The target is the holo-[acyl-carrier-protein] synthase of Candidatus Omnitrophota, a member of the enzyme family that attaches the phosphopantetheine arm to acyl carrier protein.

Target sequence: MNNILGIGIDALSIPRFSAAVEKNSKKFFKKIFTAEEIEHGKTKKIISTHMAGKFAGKEAVKKALPEGALIGLKWRDIEILNNKDGKPYVILHGRARKLKEKYKVSEIFISISHTDDTAIANAVVIGG

The binder is a minibinder of 83 residues.

Starting binder sequence: DLEDIFSRLYVRIWIPAPNYEDSLKKAIKYLNEVLEALKKSPSFKAKSPSIEIEVDAIDPEPVIKNVRKFIKELEKELKKAES

Co-folded model of the target and the binder:
Amino acid sequence: MNNILGIGIDALSIPRFSAAVEKNSKKFFKKIFTAEEIEHGKTKKIISTHMAGKFAGKEAVKKALPEGALIGLKWRDIEILNNKDGKPYVILHGRARKLKEKYKVSEIFISISHTDDTAIANAVVIGG
Amino acid sequence: DLEDIFSRLYVRIWIPAPNYEDSLKKAIKYLNEVLEALKKSPSFKAKSPSIEIEVDAIDPEPVIKNVRKFIKELEKELKKAES
């Protein structure tokens, strides 16, 4: 049956992330985020906080995937979108999708939250 | 590297287990070890075959709260698996 294969947790500074967004605009975003993620971020009142949460989520998923921290995954290979309810979900591309196939990953659960200055994400990878 | 600029917490847990119930038990065990590491120091680095932790944060309390909530969710799943 399906086991917990790995867990990842990431926490990051929202002010430092926000400063980088202001400094590195389009090139920074395109390196990390997909076009769909960027378009969704534009609908948010505080874009940098929302995108900081997604970056923390990408980091958490990368750590939770077996071999994910070792094989040089692109941040864009871990896409985080939101349902109508605002619940995040994960789509894997490129090398990350190959890991999903290799380890027979069936589910990836993520949780994203923040305080005023910290974005925190957890990821659980299930498969086997 | 980009993650070095922003990230203040690195936790990676690898859980080899023969079945779902055992994987839940190991997940809870390892997350409790993360909690204990977070309580020891605002900066901490530890590595074993199953756990890699690096903390570069002055205030671990929001992360501790988050991890405790995560453990509670897994304990609920374990009770379902045992029934």
């Amino acid at each position: 049956m399906n086991n917990i294969l790995g867990i990842g947790i990431d926490a990051l500074s929202i002010p430092r992330f926000s400063a980088a967004v202001e400094k590195n605009s389009k090139k920074f975003f395109k390196k990390i985020f997909t076009a769909e993620e960027i378009e969704h971020g534009k609908t948010k009142k505080i874009i940098s906080t929302h995108m900081a949460g997604k970056f923390a989520g990408k980091e958490a998923v990368k750590k939770a995937l077996p071999e994910g921290a070792l094989i040089g995954l692109k941040w864009r290979d871990i896409e985080i979108l939101n349902n109508k309810d605002g619940k995040p979900y994960v789509i894997l591309h490129g090398r990350a999708r190959k890991l999903k196939e290799k380890y027979k990953v069936s589910e990836i659960f993520i949780s994203i939250s923040h305080t005023d200055d910290t974005a925190i994400a957890n990821a659980v990878v299930i498969g086997g | 590297d980009l993650e070095d600029i922003f990230s203040r917490l690195y936790v990676r847990i690898w859980i080899p287990a023969p079945n779902y119930e055992d994987s839940l038990k190991k997940a809870i065990k390892y997350l409790n070890e993360v909690l204990e590491a977070l309580k020891k120091s605002p900066s901490f680095k530890a590595k074993s075959p199953s756990i890699e932790i690096e903390v570069d944060a002055i205030d671990p309390e929001p992360v501790i709260k988050n991890v405790r909530k995560f453990i509670k969710e897994l304990e609920k799943e374990l009770k379902k698996a045992e029934s």

The site has two characters. One is an exposed strand of the target, running from Ile4 to Ser13, along which the binder laid a strand of its own, residues 8 to 15. The other is a greasy hollow between target helices, lined by Phe17, Ala20, Phe28, Ile32 and Phe55 and faced by the binder's first helix. Target Arg16, Lys23, Glu59 and Lys63 put charge around these surfaces. The binder's second helix sat over target Asn3 and Ile4, and its third reached target Ile120, Asn122 and Val124.

Structures and outcomes alike were computed; every change in binding described here is a forecast that no experiment has tested.

### Candidate 1: Glu3 and Ala27

If threonine in place of Glu3 and glutamine in place of Ala27 were introduced together, binding to the target was predicted to weaken greatly. Glu3, on the first helix, had lain against target Glu59 despite the matching charge; Thr3 hydrogen-bonded to it instead. On the second helix, Gln27 pressed more fully on target Ile4 and Ile7 than alanine had. Nearby, however, binder Ile15 lost its backbone bond to target Leu5, perhaps because the bulkier, polar glutamine disturbed the strand. The running best was still the starting design.

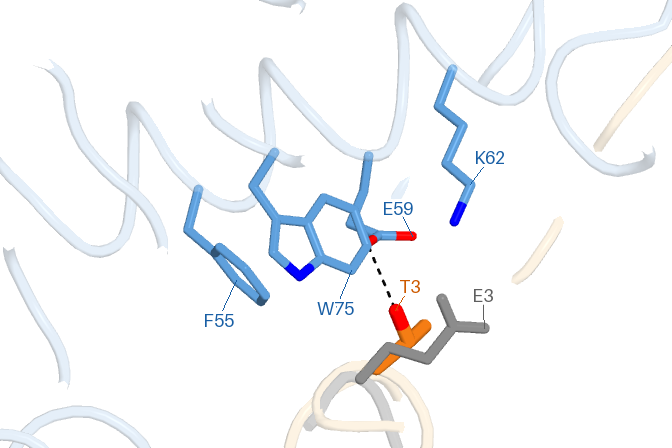
Threonine (orange) in place of Glu3 (gray), with target Phe55, Glu59, Lys62 and Trp75 in blue. Each close-up shows one of several predicted models, with close polar atoms joined by dashes; the text follows the consensus of the predictions, so the two can differ.

### Candidate 2: Leu2 and Ile5

The variant with phenylalanine in place of Leu2 and glutamate in place of Ile5 was set against the running best, and its predicted binding was found superior. Both positions lie on the first helix. Leu2 had touched target Phe28 and Ile32; Phe2 reached these and also Phe17, Ala20, Phe55 and Trp75. Residue 5 stayed at the margin, now near target Lys23 as well as Arg16. A larger aromatic in an aromatic hollow, and a negative charge near positive ones, plausibly both helped. The two edits were carried forward.

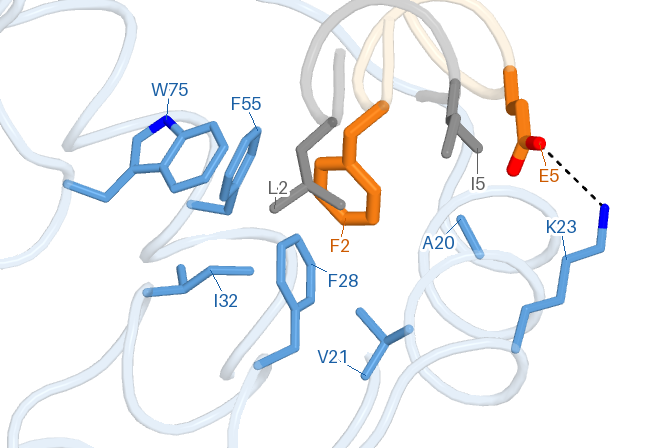
Phenylalanine in place of Leu2 and glutamate in place of Ile5, with target Ala20, Val21, Lys23, Phe28, Ile32, Phe55 and Trp75.

### Candidate 3: Ile13 and Leu31

Should lysine in place of Ile13 and methionine in place of Leu31 be adopted, the target was expected to be held much more weakly. Ile13, in the middle of the binder's strand, had covered target Ile7 with its side chain while its backbone bonded to the same residue. Lys13 kept only the backbone bond. On the second helix, Met31 still touched target Ile7 and added Ile9. A charged chain where an oily one had covered isoleucine is the likelier fault. The running best was unchanged.

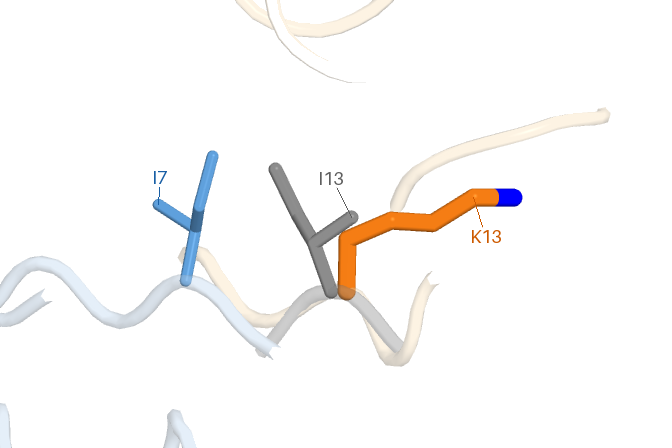
Lysine in place of Ile13, with target Ile7.

### Candidate 4: Ile13 and Ile15

Predicted binding to the target after valine in place of Ile13 and leucine in place of Ile15: reduced, tentatively. Val13 held its backbone bond to target Ile7 but no longer covered that residue, as might be expected of a smaller side chain. Leu15, farther along the strand, kept target Ile7 and its backbone bond to Leu5, and gained Ile4. That gain did not rescue the pair, and neither edit was kept.

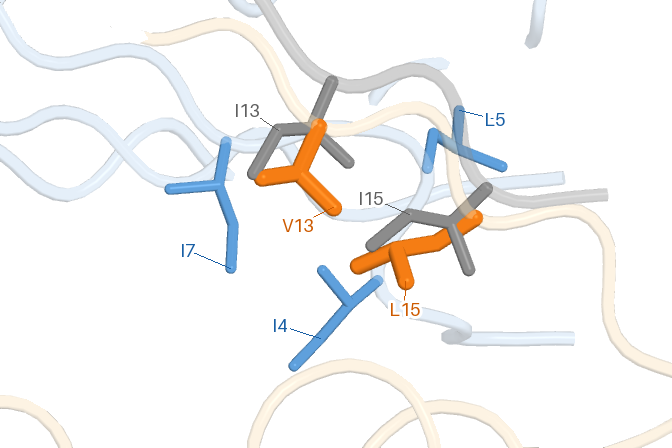
Valine in place of Ile13 and leucine in place of Ile15, with target Ile4, Leu5 and Ile7.

### Candidate 5: Phe6 and Leu9

Carrying glutamate in place of Phe6 and lysine in place of Leu9, the binder was probably a much weaker binder than the running best. Phe6, at the end of the first helix, had filled space among target Leu12, Arg16, Phe17, Ala20 and Phe55, and its backbone had bonded to Ser13. Glu6 gained a salt bridge with target Arg16 but gave up most of that contact. Lys9 lost Leu9's hold on target Ile9 and Ala11, including the backbone bond. Two charges had replaced two oily anchors, a likely reason for the loss. The running best stood.

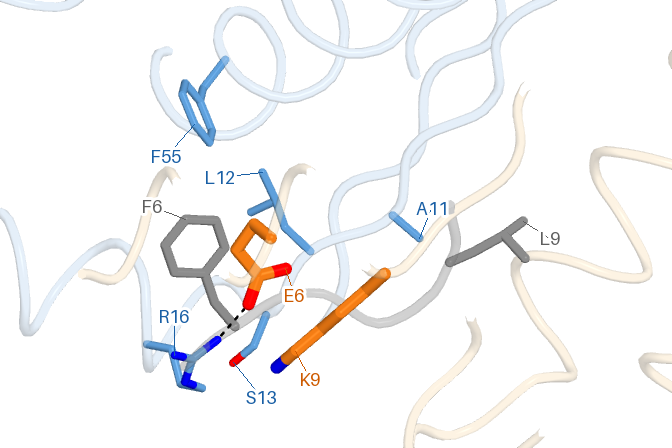
Glutamate in place of Phe6 and lysine in place of Leu9, the earlier binder laid onto the new pose, with target Ala11, Leu12, Ser13, Arg16 and Phe55.

### Candidate 6: Tyr10 and Ile13

The variant with tryptophan in place of Tyr10 and tyrosine in place of Ile13 showed greatly reduced predicted binding to the target. Yet the contacts hardly moved: Trp10 still lay against target Lys63, and Tyr13 kept both its packing on target Ile7 and its backbone bond there. Tyrosine is bulkier and more polar than isoleucine, which may matter, but the contacts themselves do not account for so large a drop. The running best remained in place.

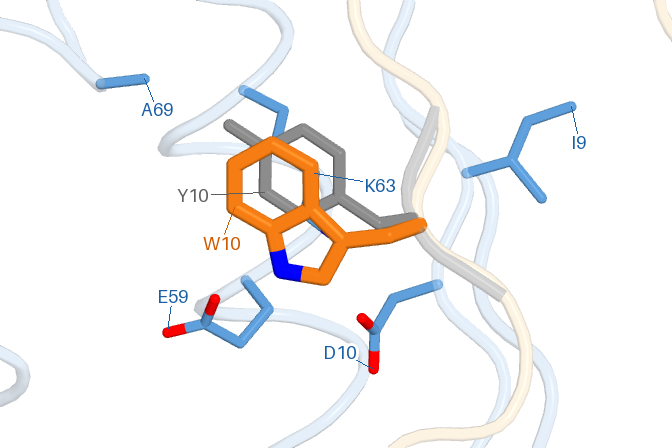
Tryptophan in place of Tyr10, with target Ile9, Asp10, Glu59, Lys63 and Ala69.

### Candidate 7: Phe2 and Phe70

If isoleucine in place of Phe2 and methionine in place of Phe70 were introduced, binding to the target was predicted to stay about the same. Ile2 retained only target Phe28 from the wide contact Phe2 had made in the hollow. On the third helix, Met70 kept target Ile9 and Asn122 but let go of Ile7 and Val124. So much lost contact might have been expected to cost more; the contacts do not show what made up for it. Without a gain, neither edit was carried forward.

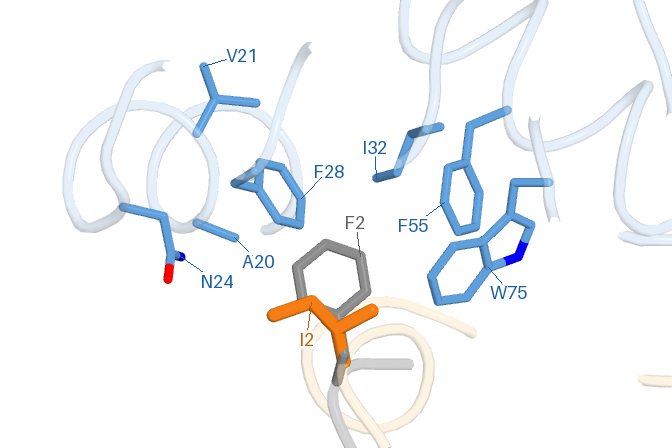
Isoleucine in place of Phe2, with target Ala20, Val21, Asn24, Phe28, Ile32, Phe55 and Trp75.

### Candidate 8: Glu5 and Ala27

The variant with lysine in place of Glu5 and valine in place of Ala27 was set against the running best, and its predicted binding was found far inferior. Lys5 put a positive charge near target Arg16, where Glu5 had been the opposite charge, and this may have been unfavorable. Val27 packed on target Ile7, which Ala27 had only grazed, while neighboring Ile15 lost its backbone bond to target Leu5 and its packing on Ile7. Which edit cost more cannot be told. The running best did not change.

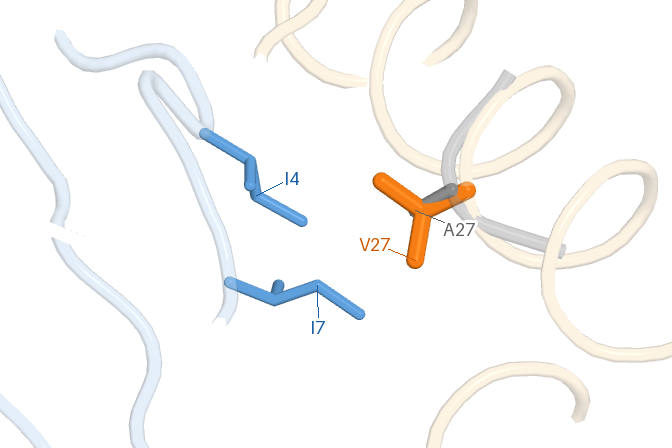
Valine in place of Ala27, with target Ile4 and Ile7.

### Candidate 9: Ala17 and Val67

Should arginine in place of Ala17 and threonine in place of Val67 be adopted, the target was expected to be held much more weakly. Ala17, in the loop after the strand, had used its backbone to bond target Asn3; Arg17 made no lasting contact at all. Thr67, on the third helix, merely skirted target Ile9 and Asn122, much as valine had skirted Ile9. The lost backbone bond is a reasonable suspect. Both edits were dropped.

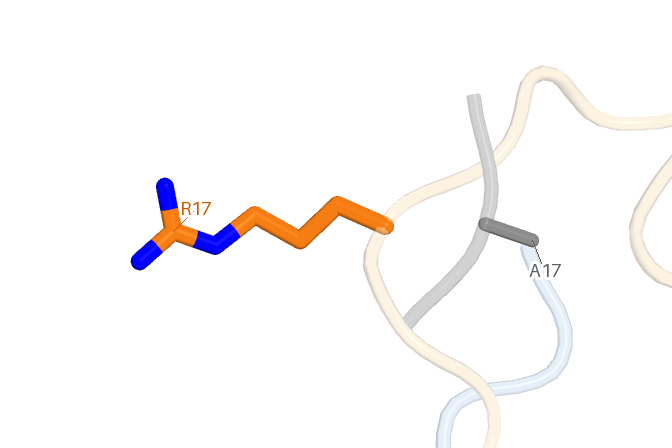
Arginine in place of Ala17, with no target residue close enough to be drawn.

### Candidate 10: Glu3 and Val11

Predicted binding to the target after tyrosine in place of Glu3 and lysine in place of Val11: strongly reduced, though tentatively. Tyr3 lay on target Glu59 and Trp75. Val11, in mid-strand, had packed on target Ile9 and bonded to it backbone to backbone; Lys11 lost both and only brushed Ile7, Gly8 and Lys63. The whole binder shifted, and Phe6 lost its backbone bond to target Ser13. Lysine is a poor match for an oily strand position beside target Lys63, which may explain part of this. The running best was kept.

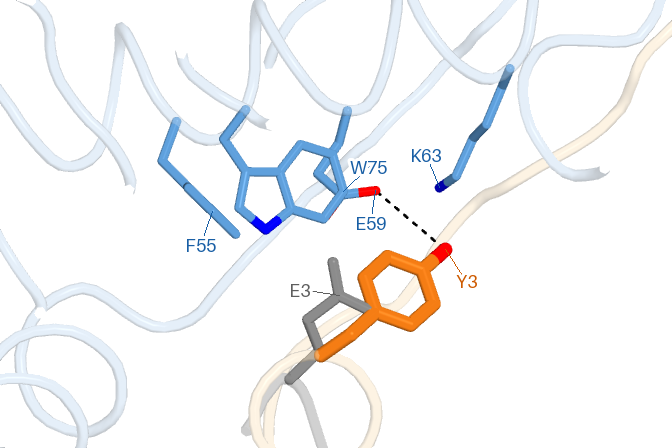
Tyrosine in place of Glu3, with target Phe55, Glu59, Lys63 and Trp75.

### Candidate 11: Phe2 and Ile15

Carrying aspartate in place of Phe2 and leucine in place of Ile15, the binder was probably a weaker one than the running best. Asp2 had no steady contact with the target, whereas Phe2 had filled the hollow. Leu15 again added target Ile4 while keeping Ile7 and the backbone bond to Leu5. A small charged side chain has little to offer an aromatic pocket, a plausible cause, though the edits were not separated. Neither was retained.

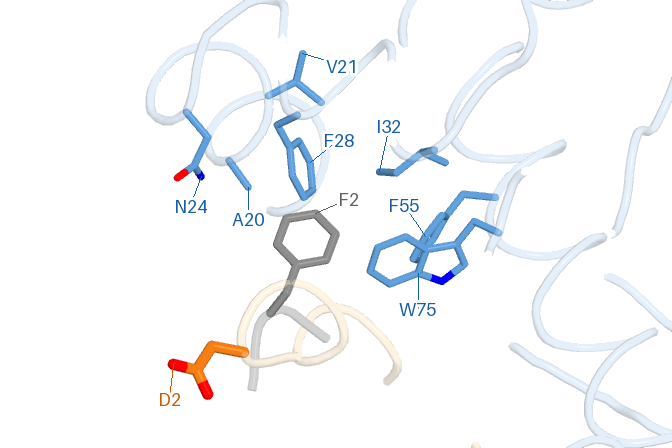
Aspartate in place of Phe2, with target Ala20, Val21, Asn24, Phe28, Ile32, Phe55 and Trp75.

### Candidate 12: Arg12 and Ile15

The variant with glutamine in place of Arg12 and leucine in place of Ile15 showed reduced predicted binding to the target. On paper it had gained: Gln12 still lay on target Lys63 and added a hydrogen bond to that residue's backbone, while Leu15 kept the contacts of Ile15 and reached target Ile4. The contacts therefore do not explain the result. The running best went on unaltered.

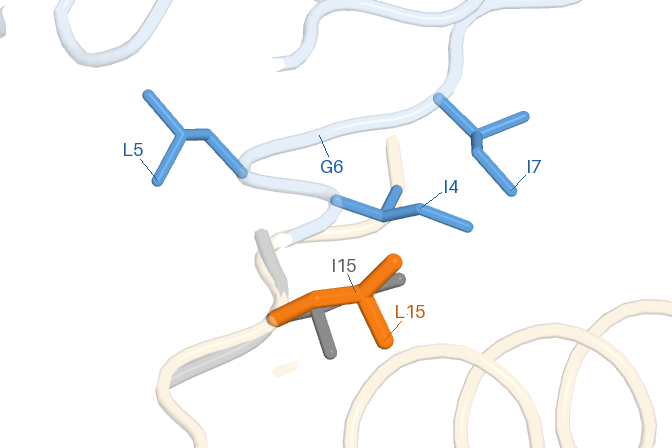
Leucine in place of Ile15, with target Ile4, Leu5, Gly6 and Ile7.

### Candidate 13: Tyr10 and Asn66

If arginine in place of Tyr10 and histidine in place of Asn66 were introduced, binding to the target was predicted to improve. Arg10, on the strand, rested on target Lys63 just as tyrosine had. On the third helix, Asn66 had packed on target Ile120 and hydrogen-bonded to Asn122; His66 kept both and added packing on Ser111 and a hydrogen bond to Ser113. Histidine's larger polar ring may account for the extra reach, though the edits came as a pair. Both were carried forward.

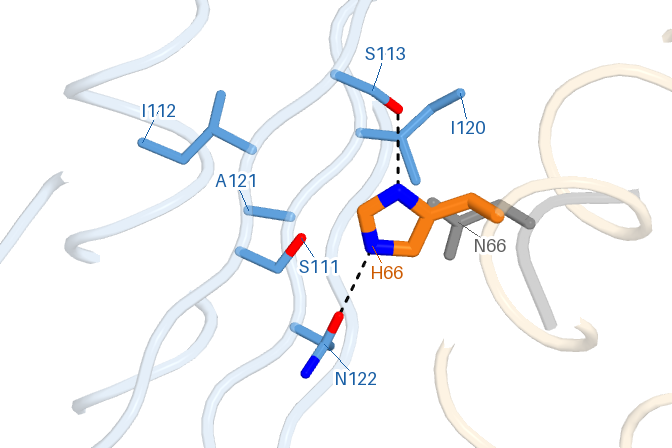
Histidine in place of Asn66, with target Ser111, Ile112, Ser113, Ile120, Ala121 and Asn122.

### Candidate 14: Glu5 and Arg12

The variant with methionine in place of Glu5 and glutamine in place of Arg12 was set against the running best, and its predicted binding was found indistinguishable. Met5 exchanged Glu5's salt bridge with target Lys23 for packing on target Ala20. Gln12 continued to lie on target Lys63, as arginine had. One kind of contact seems to have stood in for another. The running best kept Glu5 and Arg12.

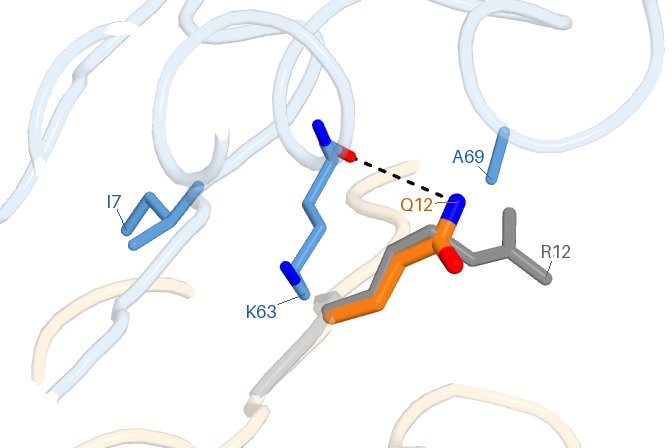
Glutamine in place of Arg12, with target Ile7, Lys63 and Ala69.

### Candidate 15: Ser7 and Phe70

Should leucine in place of Ser7 and leucine in place of Phe70 be adopted, the target was expected to be held more tightly. Ser7, in the loop between first helix and strand, had barely met target Ala11 and Leu12; Leu7 packed on Leu12 and Glu59. Leu70, on the third helix, kept target Asn122 but gave up Ile7 and Val124. The new oily contact at residue 7 is the more visible gain, though its share was not isolated. Both leucines were carried forward.

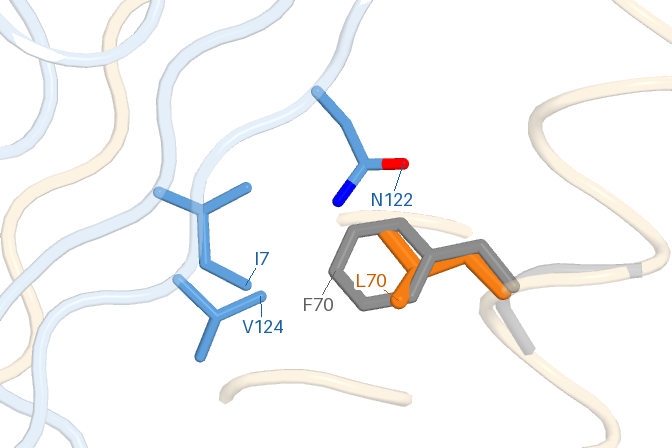
Leucine in place of Phe70, with target Ile7, Asn122 and Val124.

### Candidate 16: Arg12 and Ile13

Predicted binding to the target after tyrosine in place of Arg12 and phenylalanine in place of Ile13: greatly reduced, if tentatively. Tyr12 held target Lys63 and added Ala69, and Phe13 preserved the packing and backbone bond at target Ile7. But Leu7 lost its contacts with target Leu12 and Glu59, while Arg8 swung to a salt bridge with Asp117. The added aromatic bulk may have disturbed the neighboring fit. Arg12 and Ile13 stayed in the running best.

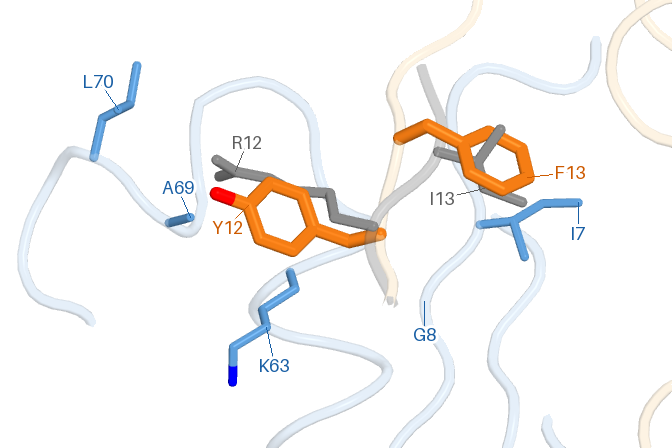
Tyrosine in place of Arg12 and phenylalanine in place of Ile13, with target Ile7, Gly8, Lys63, Ala69 and Leu70.

### Candidate 17: Arg10 and Ile13

Carrying threonine in place of Arg10 and alanine in place of Ile13, the binder was probably a weaker one than the running best. Thr10 gained hydrogen bonds to target Asp10 and Lys63. Ala13 kept its backbone bond to target Ile7 but lost the side-chain packing, and Ile15 let go of target Ile4. Alanine is probably too small to cover Ile7, and the polar gains at residue 10 did not make up the difference. Neither edit was adopted.

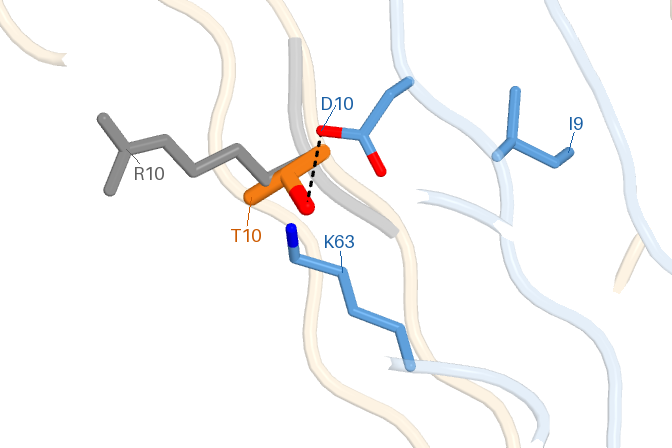
Threonine in place of Arg10, with target Ile9, Asp10 and Lys63.

### The overall best

The best design was the one carrying Phe2, Glu5, Leu7, Arg10, His66 and Leu70, predicted to bind far more strongly than the starting design.

Final binder sequence: DFEDEFLRLRVRIWIPAPNYEDSLKKAIKYLNEVLEALKKSPSFKAKSPSIEIEVDAIDPEPVIKHVRKLIKELEKELKKAES

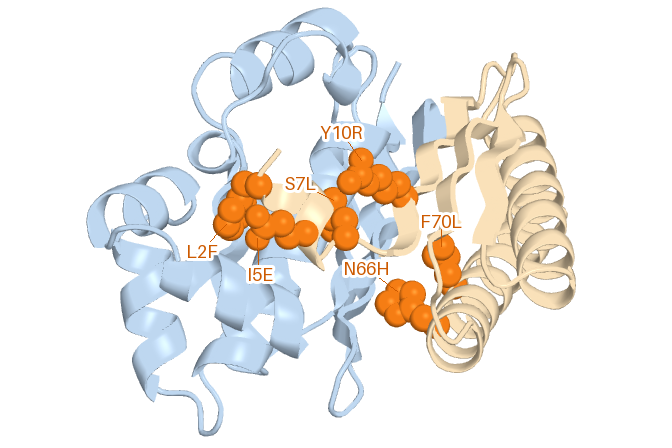
The whole final complex, target pale blue and binder pale orange, with the side chains that differ from the start as orange spheres.

### What this target wants from a binder

The predictions favor a binder whose strand runs along target residues Ile4 to Ser13 with oily side chains at positions 9, 11, 13 and 15. Position 13 was the most thoroughly explored: lysine, valine, tyrosine, phenylalanine and alanine all appeared in weaker candidates, so isoleucine looks best there, although every one came with a partner. Leucine at 15 likewise never appeared in a better candidate, despite its added contact. Lysine at 9 or 11 is best avoided.

On the first helix, large oily residues at 2 and 6 suit the hollow, though isoleucine at 2 was tolerated in one pairing. Glutamate or methionine can serve at 5; lysine there is doubtful. Glu3 is best left alone, and so is Ala27 on the second helix, where larger side chains came with a disturbed strand. Ala17 should keep its backbone bond to target Asn3.

Leucine at 7 and a hydrogen-bonding histidine at 66 are favored, with the caution that each arrived beside another edit. Position 70 accepts different oily residues. At 10 and 12, over target Lys63, new polar contacts alone did not foretell a gain.